# Shaping a Minibinder for a Methanosarcinales NTPase

The target, an NTPase from Methanosarcinales: MRARVAITGQPRVGKTTVCKAVIDHLGRSTGGMICSDITEWDSGGGDNKGRRVGFELLDLQTGVKGVLAHIRGDGPRIGKYHVNLHDLDRIGVSAILSVIGTDLIVIDEIAPMELTSQRFIRAVEEALASDMDMLVVIHQRSVHPLAERIRAGFDLITVTFDNRDVIVDEIVGRFESI

The starting 76-residue minibinder: MLTEEEIKKLLESEGFKKLLELVKERGFNPEFISKDLLEADNSDEKYIIEGLDKGKFSEEEAREAVDDFLDEDYIR

Co-folded model of the target and the binder:
Amino acid sequence: MRARVAITGQPRVGKTTVCKAVIDHLGRSTGGMICSDITEWDSGGGDNKGRRVGFELLDLQTGVKGVLAHIRGDGPRIGKYHVNLHDLDRIGVSAILSVIGTDLIVIDEIAPMELTSQRFIRAVEEALASDMDMLVVIHQRSVHPLAERIRAGFDLITVTFDNRDVIVDEIVGRFESI
Amino acid sequence: MLTEEEIKKLLESEGFKKLLELVKERGFNPEFISKDLLEADNSDEKYIIEGLDKGKFSEEEAREAVDDFLDEDYIR
């Protein structure tokens, strides 16, 4: 039986850190995408002024990077950011669909920015229709039908400040016990 | 912690209606705001609603306050 785990939790609780730790623990051939912050710092290297200006995509198989969203752009608006549909549809979608030779699909995060792309939604639906094991990070509050479907159908694990130091072993166990 | 009466007044205010518009303009479904007011940690919502309702925020300040709120609590 395939294993499918969804990680959720409040912003900044460390969902991506937990996701990466699970990937490292499993040691499996892994495809998909992870996102991380893009930060701008003041000139002069002061210690008080990093600000987030966007989000970066990473294709886990190829190491190719792109921009998910940035405060300066012309795509769909989410908060103060504009989604870069060109990179999301090219790099993110390819990362999800190009999983031949992998044992695990990782998607971090299925969230409002990614859900502005119909091609991203269809790529996730294709992964859901496969027999592949999946580890996803799912936005805690999105009411998008795809997000609700995943929360309902996956083994949903909420990361909290109290459990984040021990939850990795529990998640790894969900993939290894069968 | 807000009482039921205080929550009702916030939900009926012009500041709440303005907050919903700003949230929708930023790509979020605004329904989560009313749910958040019913939860224990609702001080950020109250602050923004009262600032918008009383006209304490300039247009630019209103936009910055809502952007910061969403960036801290909802973006990812």
């Amino acid at each position: 039986m395939r294993a499918r785990v969804a990680i959720t939790g409040q912003p900044r609780v460390g969902k991506t850190t937990v996701c990466k730790a699970v990937i490292d623990h499993l040691g499996r051939s892994t495809g998909g995408m992870i996102c991380s912050d893009i930060t701008e710092w003041d000139s002069g290297g002061g210690d008080n002024k990093g600000r987030r200006v966007g989000f970066e995509l990473l294709d886990l198989q190829t190491g190719v990077k792109g921009v998910l969203a940035h405060i300066r752009g012309d795509g769909p608006r989410i908060g103060k950011y504009h989604v870069n549909l060109h990179d999301l549809d090219r790099i993110g979608v390819s990362a999800i669909l190009s999983v031949i030779g992998t044992d695990l699909i990782v998607i971090d995060e299925i969230a409002p920015m990614e859900l502005t792309s119909q091609r991203f939604i269809r790529a996730v639906e294709e992964a859901l229709a496969s027999d592949m094991d999946m580890l996803v990070v799912i936005h805690q509050r999105s009411v998008h039908p795809l997000a609700e479907r995943i929360r309902a159908g996956f083994d949903l694990i909420t990361v909290t400040f109290d459990n984040r130091d021990v939850i990795v072993d529990e998640i790894v166990g969900r993939f290894e016990s069968i | 912690m807000l009482t039921e009466e205080e929550i009702k007044k916030l939900l009926e205010s012009e500041g709440f209606k303005k907050l919903l518009e700003l949230v929708k303009e930023r790509g979020f479904n605004p329904e989560f705001i009313s749910k958040d007011l019913l939860e224990a940690d609702n001080s950020d919502e109250k602050y923004i609603i009262e600032g918008l309702d009383k006209g304490k925020f300039s247009e630019e300040e209103a936009r910055e306050a809502v952007d910061d709120f969403l960036d801290e609590d909802y973006i990812r």

The target site consisted largely of loops. It combined a hydrophobic patch (F55, I78, Y81, P112 and M113), basic side chains (R52, R77 and K80), an acidic pair (E109 and E114) and a loop carrying H139, R141, S142 and V143. The binder met it with helices 2, 3 and 5 and adjoining loops.

All structures and binding effects here were calculated, and only experiments could confirm them. Each trial was compared with the parent sequence, meaning the best design up to that point. Replacements always refer to the binder.

## The hydrophobic patch and its borders

Trial 1 combined F28L and D67Y. The binder's loop residue F28 had rested on target I78 and P112, while D67, in helix 5, had formed a salt bridge with target R77 and touched K80. Computed binding went down sharply, and no reliable complex emerged. A smaller hydrophobic side chain, a lost charge pair or both could have been responsible.

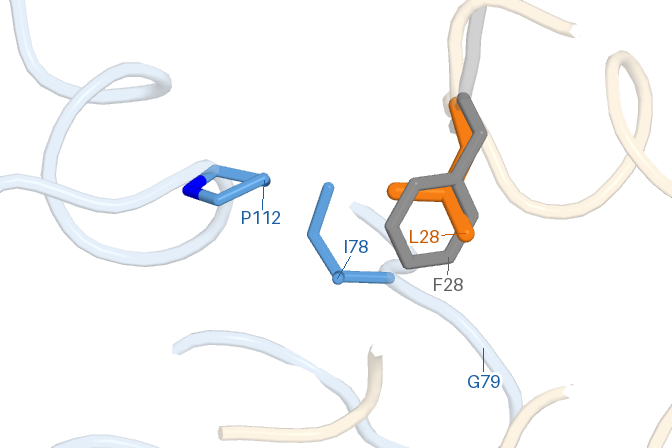
F28L near target I78, G79 and P112, with the variant overlaid on the parent pose (old side chain gray, new orange, target blue). The close-ups each come from a single predicted structure, whose polar contacts are dashed; a bond that most other predictions lack is treated as absent in the text.

Trial 2 paired F32Y, at a helix 3 position that grazed target R141, with I75V, at a loop position nestled against target F55, I78, Y81 and M113. The calculation strongly disfavored the pair and could not place the binder with confidence. Valine may have been too short to fill the patch, although the added tyrosine hydroxyl could also have mattered.

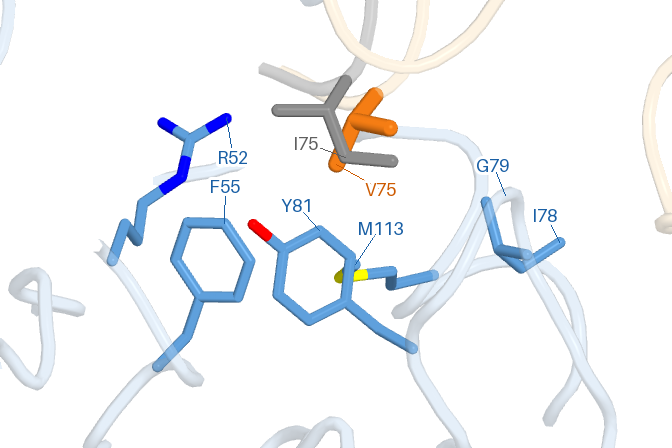
I75V among target F55, I78, Y81 and M113.

Trial 3 introduced D36H and Y74E. Binder D36, in helix 3, had made a salt bridge with target R141. Y74, in helix 5, had lain against that arginine and hydrogen-bonded to it, with a backbone hydrogen bond to target H139 as well. Predicted binding fell steeply, leaving no trustworthy pose. The new glutamate apparently could not compensate for losing both an acid and an aromatic ring beside the arginine.

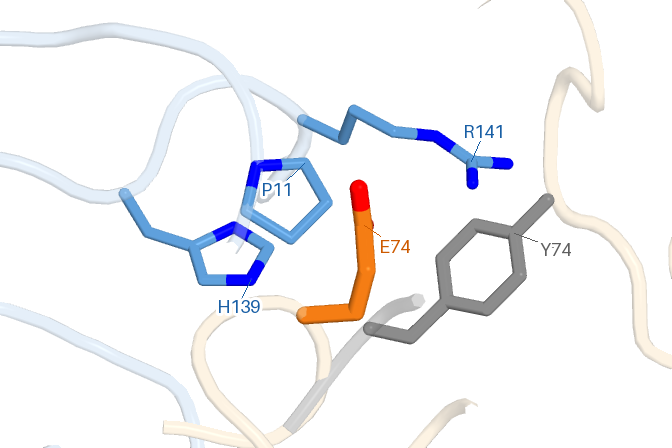
Y74E beside target P11, H139 and R141.

## The loops around target G79 and R141

Trial 4 made the replacements R26A, N29P, F32I and D73L. Binder R26, in helix 2, had touched target R77 and G79 and shared a backbone hydrogen bond with the glycine. The loop residue N29 had touched target V143, while F32 and D73 only brushed target R141 and P11, respectively. The calculation favored this set, which became the parent sequence.

A26 kept the backbone bond, and I32 settled against target R141 and S142. P29 had no steady contact, and L73 stayed peripheral. Binder E31 and D36 gained packing against target V143 and R141, respectively. Removing a positive charge beside target R77 plausibly helped, as may the closer fit of helix 3, but no single replacement could be credited.

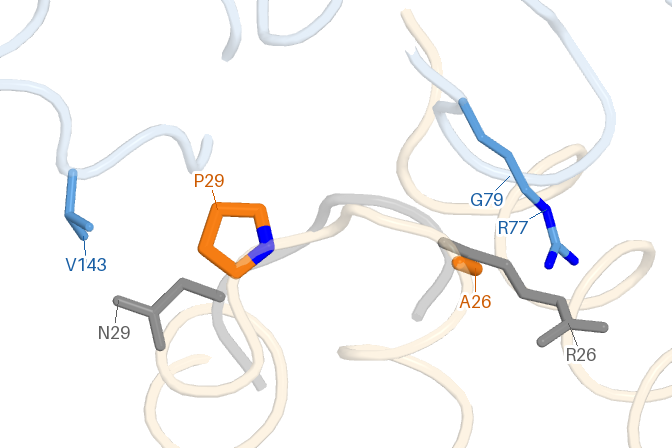
R26A and N29P with target R77, G79 and V143.

Trial 5 tested A26V, F28W, Y74N and I75V. In the parent sequence, A26 bonded to the target G79 backbone, F28 and I75 covered the hydrophobic patch, and Y74 engaged target H139 and R141. Computed binding dropped far below that of the parent sequence, with no dependable pose. Resizing so many contact residues probably spoiled the fit.

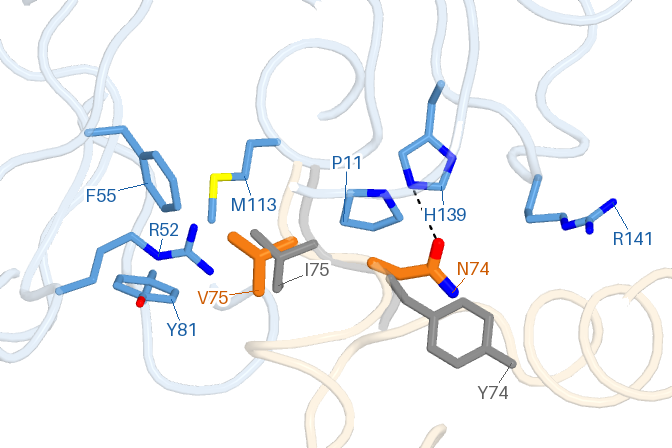
I75V and Y74N with target F55, Y81, M113, H139 and R141.

Trial 6 applied A26W and Y74L to the same binder partners of target G79 and of target H139 and R141. The variant was heavily disfavored by the calculation. W26 kept the backbone bond and leaned on target R77, but the binder shifted, placing L74 against target I78, Y81 and M113. Binder L73 took over the bond to target H139, and D67 lost its salt bridge to target R77. The new hydrophobic contacts seemingly did not repay the rearrangement.

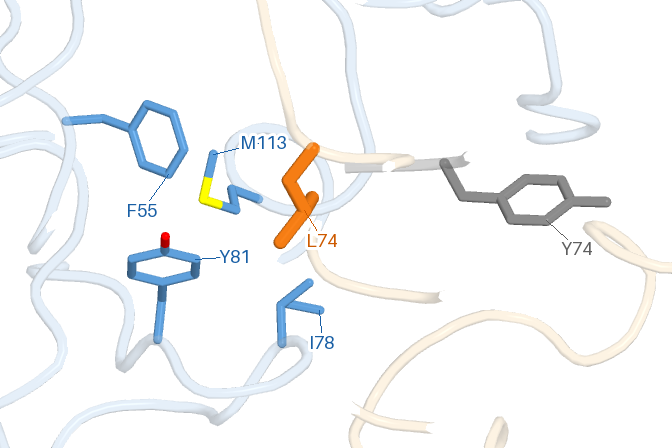
Y74L near target F55, I78, Y81 and M113, with the old binder overlaid on the new pose.

Trial 7 combined the reversion I32F with A40E, both in helix 3. I32 had lain against target R141 and S142, whereas A40 scarcely reached R141. Computed binding went down. F32 kept the isoleucine's partners and added target H139, E40 found no lasting partner, and binder R76 lost a backbone hydrogen bond to target K15. The bulkier ring may have altered how the binder sat, though the glutamate's effect was not separated.

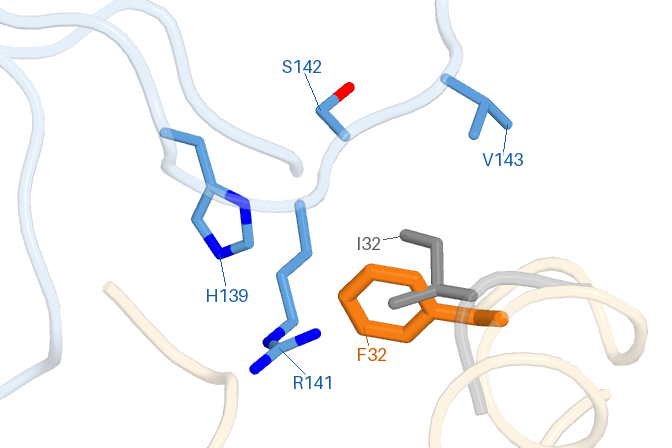
I32F against target H139, R141, S142 and V143.

In trial 8, E31Y changed a helix 3 residue resting on target V143, and L70F changed a helix 5 residue that skimmed target G79. The calculation strongly disfavored the result and gave no convincing complex. The rings may have crowded the interface or the binder's own fold, but there were no contacts to show this.

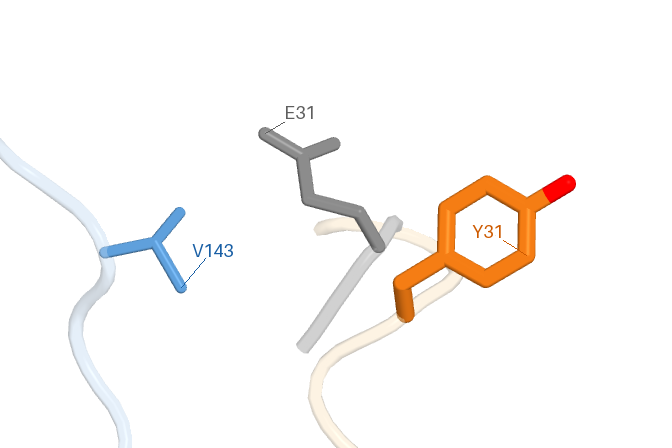
E31Y beside target V143.

Trial 9 joined E25D, at a helix 2 position just reaching target R77, with I32Q, at the contact with target R141 and S142. Predicted binding declined. D25 remained marginal, while Q32 kept its partners, reached target V143 and hydrogen-bonded to the R141 backbone. Binder Y74 also gained a hydrogen bond to that arginine. These gains did not explain the decline, although stripping water from a polar amide may have carried a cost.

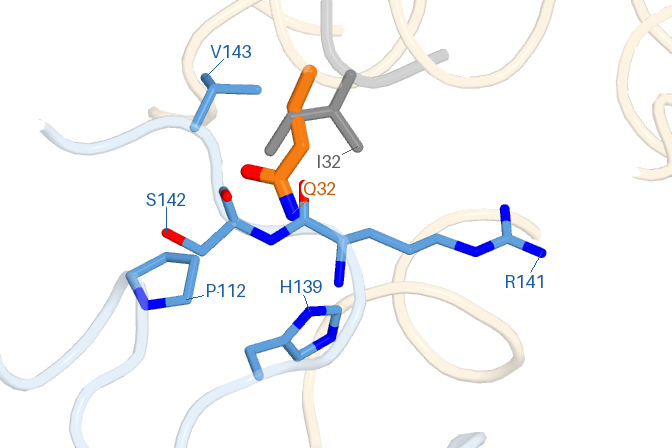
I32Q with target P112, H139, R141, S142 and V143.

## Binder helix 3 and positions beyond the contact surface

Trial 10 placed E45M and I48L in helix 4, where neither original residue had steady contact with the target. Computed binding went up, and both replacements entered the parent sequence. The new side chains also lacked steady partners, so contacts offered no explanation. An effect on the binder's own packing was possible.

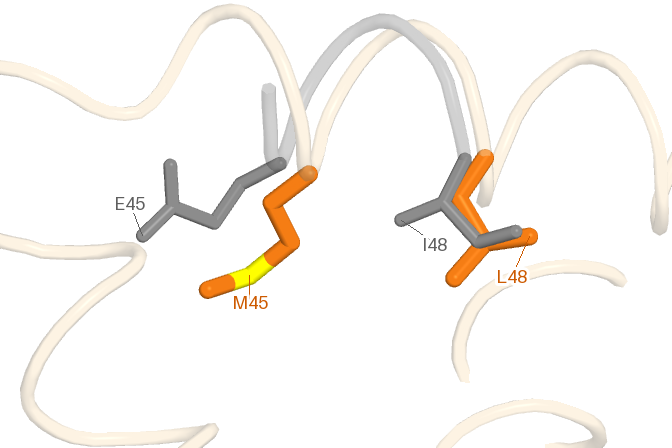
E45M and I48L, with no target residue near enough to draw.

Trial 11 comprised A26L, E31S, I32E and L73N. The old residues had touched target G79, V143, R141 and, faintly, P11, in that order. Binding went down by a wide margin in the calculation. L26 preserved its contacts and N73 stayed peripheral, but S31 nearly lost target V143. E32 touched target R141 and S142 and bonded to the V143 backbone. Binder D67 traded its salt bridge with target R77 for a hydrogen bond to the K80 backbone. That trade and the reduced packing at position 31 may have contributed.

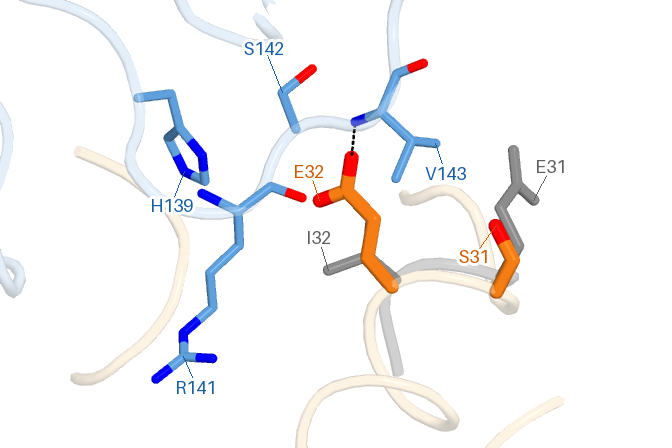
I32E and E31S with target H139, R141, S142 and V143.

Trial 12 made I32R and K35H in helix 3, where I32 had pressed against target R141 and K35 had grazed target V143. The calculation came out strongly against the pair. R32 bonded to the target R141 backbone and reached V143, H35 had no stable contact, and binder D36 lost its packing on target R141. Repulsion between the neighboring arginines was a likely cause.

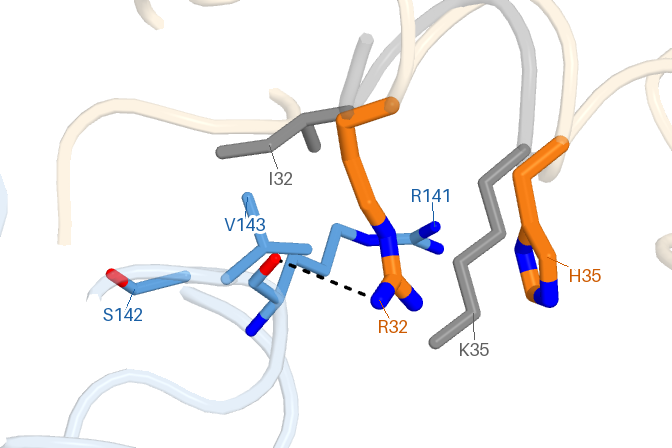
I32R and K35H near target R141, S142 and V143.

Trial 13 introduced A40N in helix 3 and D41G in the following loop. Neither old residue had a persistent target contact. This variant was favored by the calculation and became the parent sequence. N40 only brushed target R141 and G41 had no steady partner, so direct contacts explained little. Asparagine and glycine tolerate unusual backbone angles and might have eased the turn out of the helix.

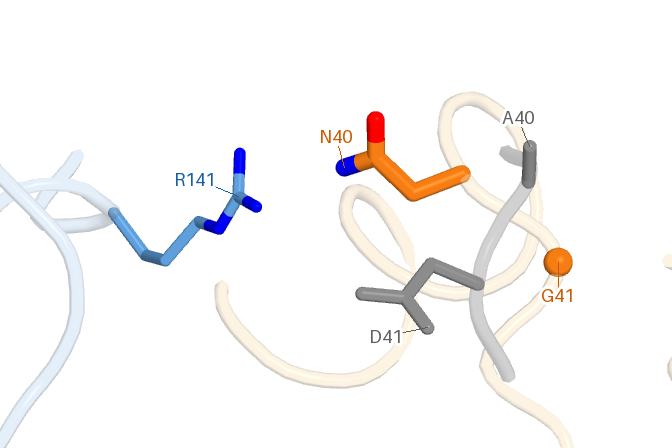
A40N and D41G with target R141.

## Contacts around target P112, R141 and R12

Trial 14 combined E25P, P29V, I32Q and L70K. Binder P29 now rested on target P112, and I32 on target R141 and S142, while E25 and L70 lightly touched target R77 and G79, respectively. Computed binding plunged, and the pose was uncertain. A proline within helix 2 or a charge in place of leucine could have disturbed the fold, quite apart from the changed contact residues.

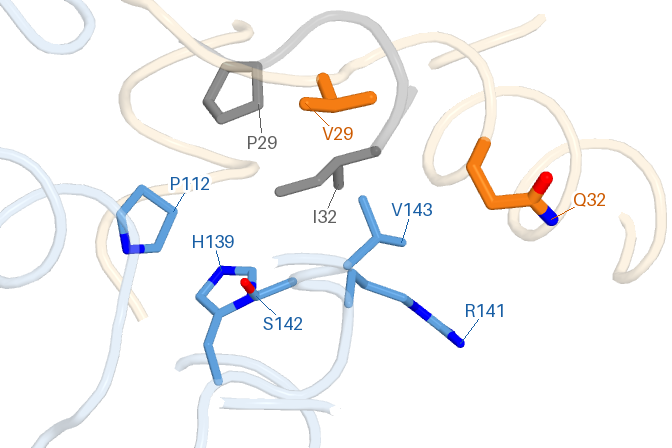
I32Q and P29V near target P112, R141, S142 and V143, with the variant overlaid on the parent pose.

Trial 15 tested P29L and D36E. P29 had contacted target P112, and D36 had both lain against target R141 and paired with its charge. The calculation disfavored them by a large margin. E36 kept the salt bridge, but L29 lay against target V143, binder E31 lost that contact, and I32 moved from target R141 and S142 to V143. The longer side chains probably displaced helix 3 along the loop, even though charge was conserved.

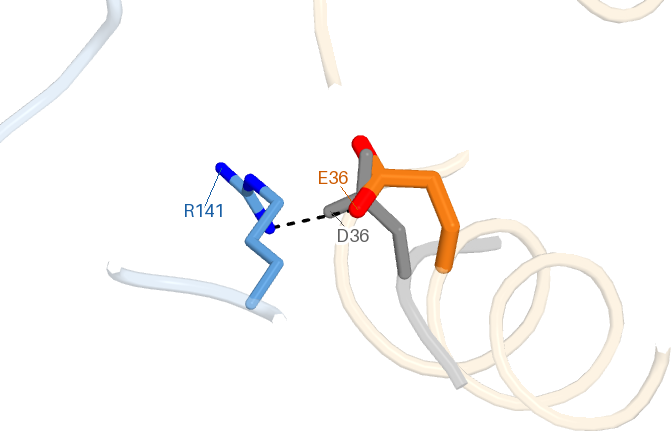
D36E beside target R141.

Trial 16 made A26Y at the backbone link to target G79 and D36Y at the salt bridge to target R141. Predicted binding went far down, and the binder found no well-defined position. Added bulk and the loss of the charge pair were both plausible causes.

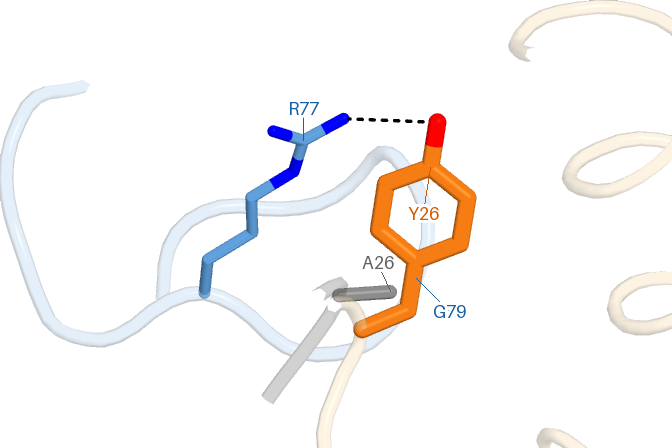
A26Y near target R77 and G79.

Trial 17 changed helix 5 with E72M and Y74S. E72 had formed a salt bridge with target R12, and Y74 had engaged target H139 and R141. The calculation strongly disfavored the variant and yielded no reliable arrangement. Methionine could not pair with a charge, and serine was probably too small to cover the arginine, but their effects were not separated.

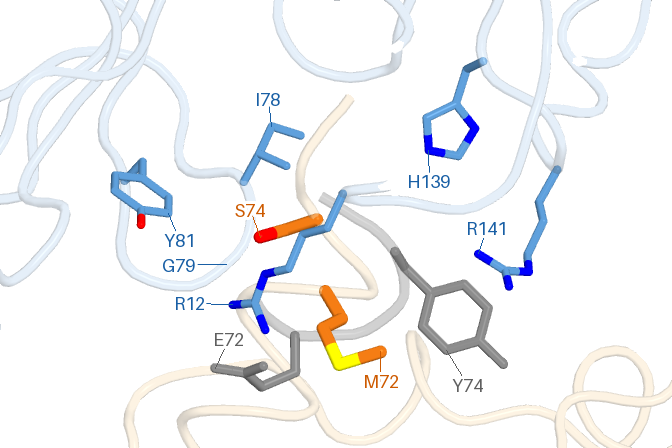
Y74S and E72M with target R12, Y81, H139 and R141.

## The interface as a whole

The best design came from trial 13 and carried R26A, N29P, F32I, A40N, D41G, E45M, I48L and D73L. Its computed binding was far above that of the starting design, and its interface was predicted with confidence.

Its sequence: MLTEEEIKKLLESEGFKKLLELVKEAGFPPEIISKDLLENGNSDMKYLIEGLDKGKFSEEEAREAVDDFLDELYIR

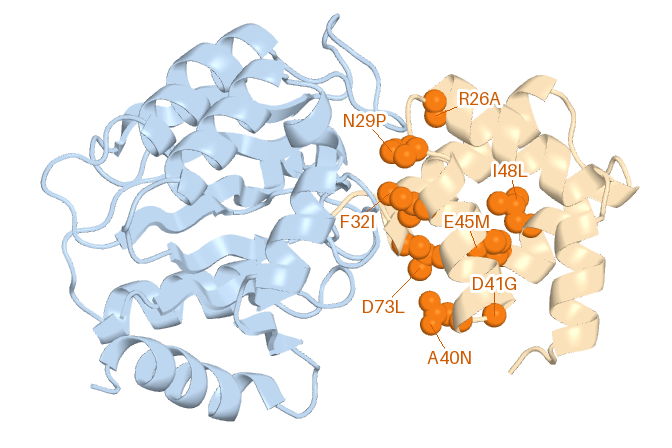
The final complex, with the target pale blue, the binder pale orange and side chains that differ from the start as orange spheres.

The predictions favored a binder with a hydrophobic center and complementary charges around it. Binder F28, P29 and I75 covered the target's hydrophobic patch. Along helix 5, acidic D67 paired with target R77, D68 with target K80, D71 with target R52 and K80, and E72 with target R12. The basic binder residue R76 met target E109 and E114. Around target R141, the preferred binder residues were an aromatic Y74, a short acidic D36 and an aliphatic I32, with E31 against target V143. A small, neutral A26 kept the backbone bond to target G79.

The predictions went against variants with larger side chains in place of A26, aromatic, polar or charged ones in place of I32, a longer or non-acidic residue at 36, no ring at 74, or a shorter side chain at 75. Extra hydrogen bonds did not guarantee better computed binding, whereas some changes outside the contact surface raised it. Because every trial changed several residues, these preferences remained inferences from combinations.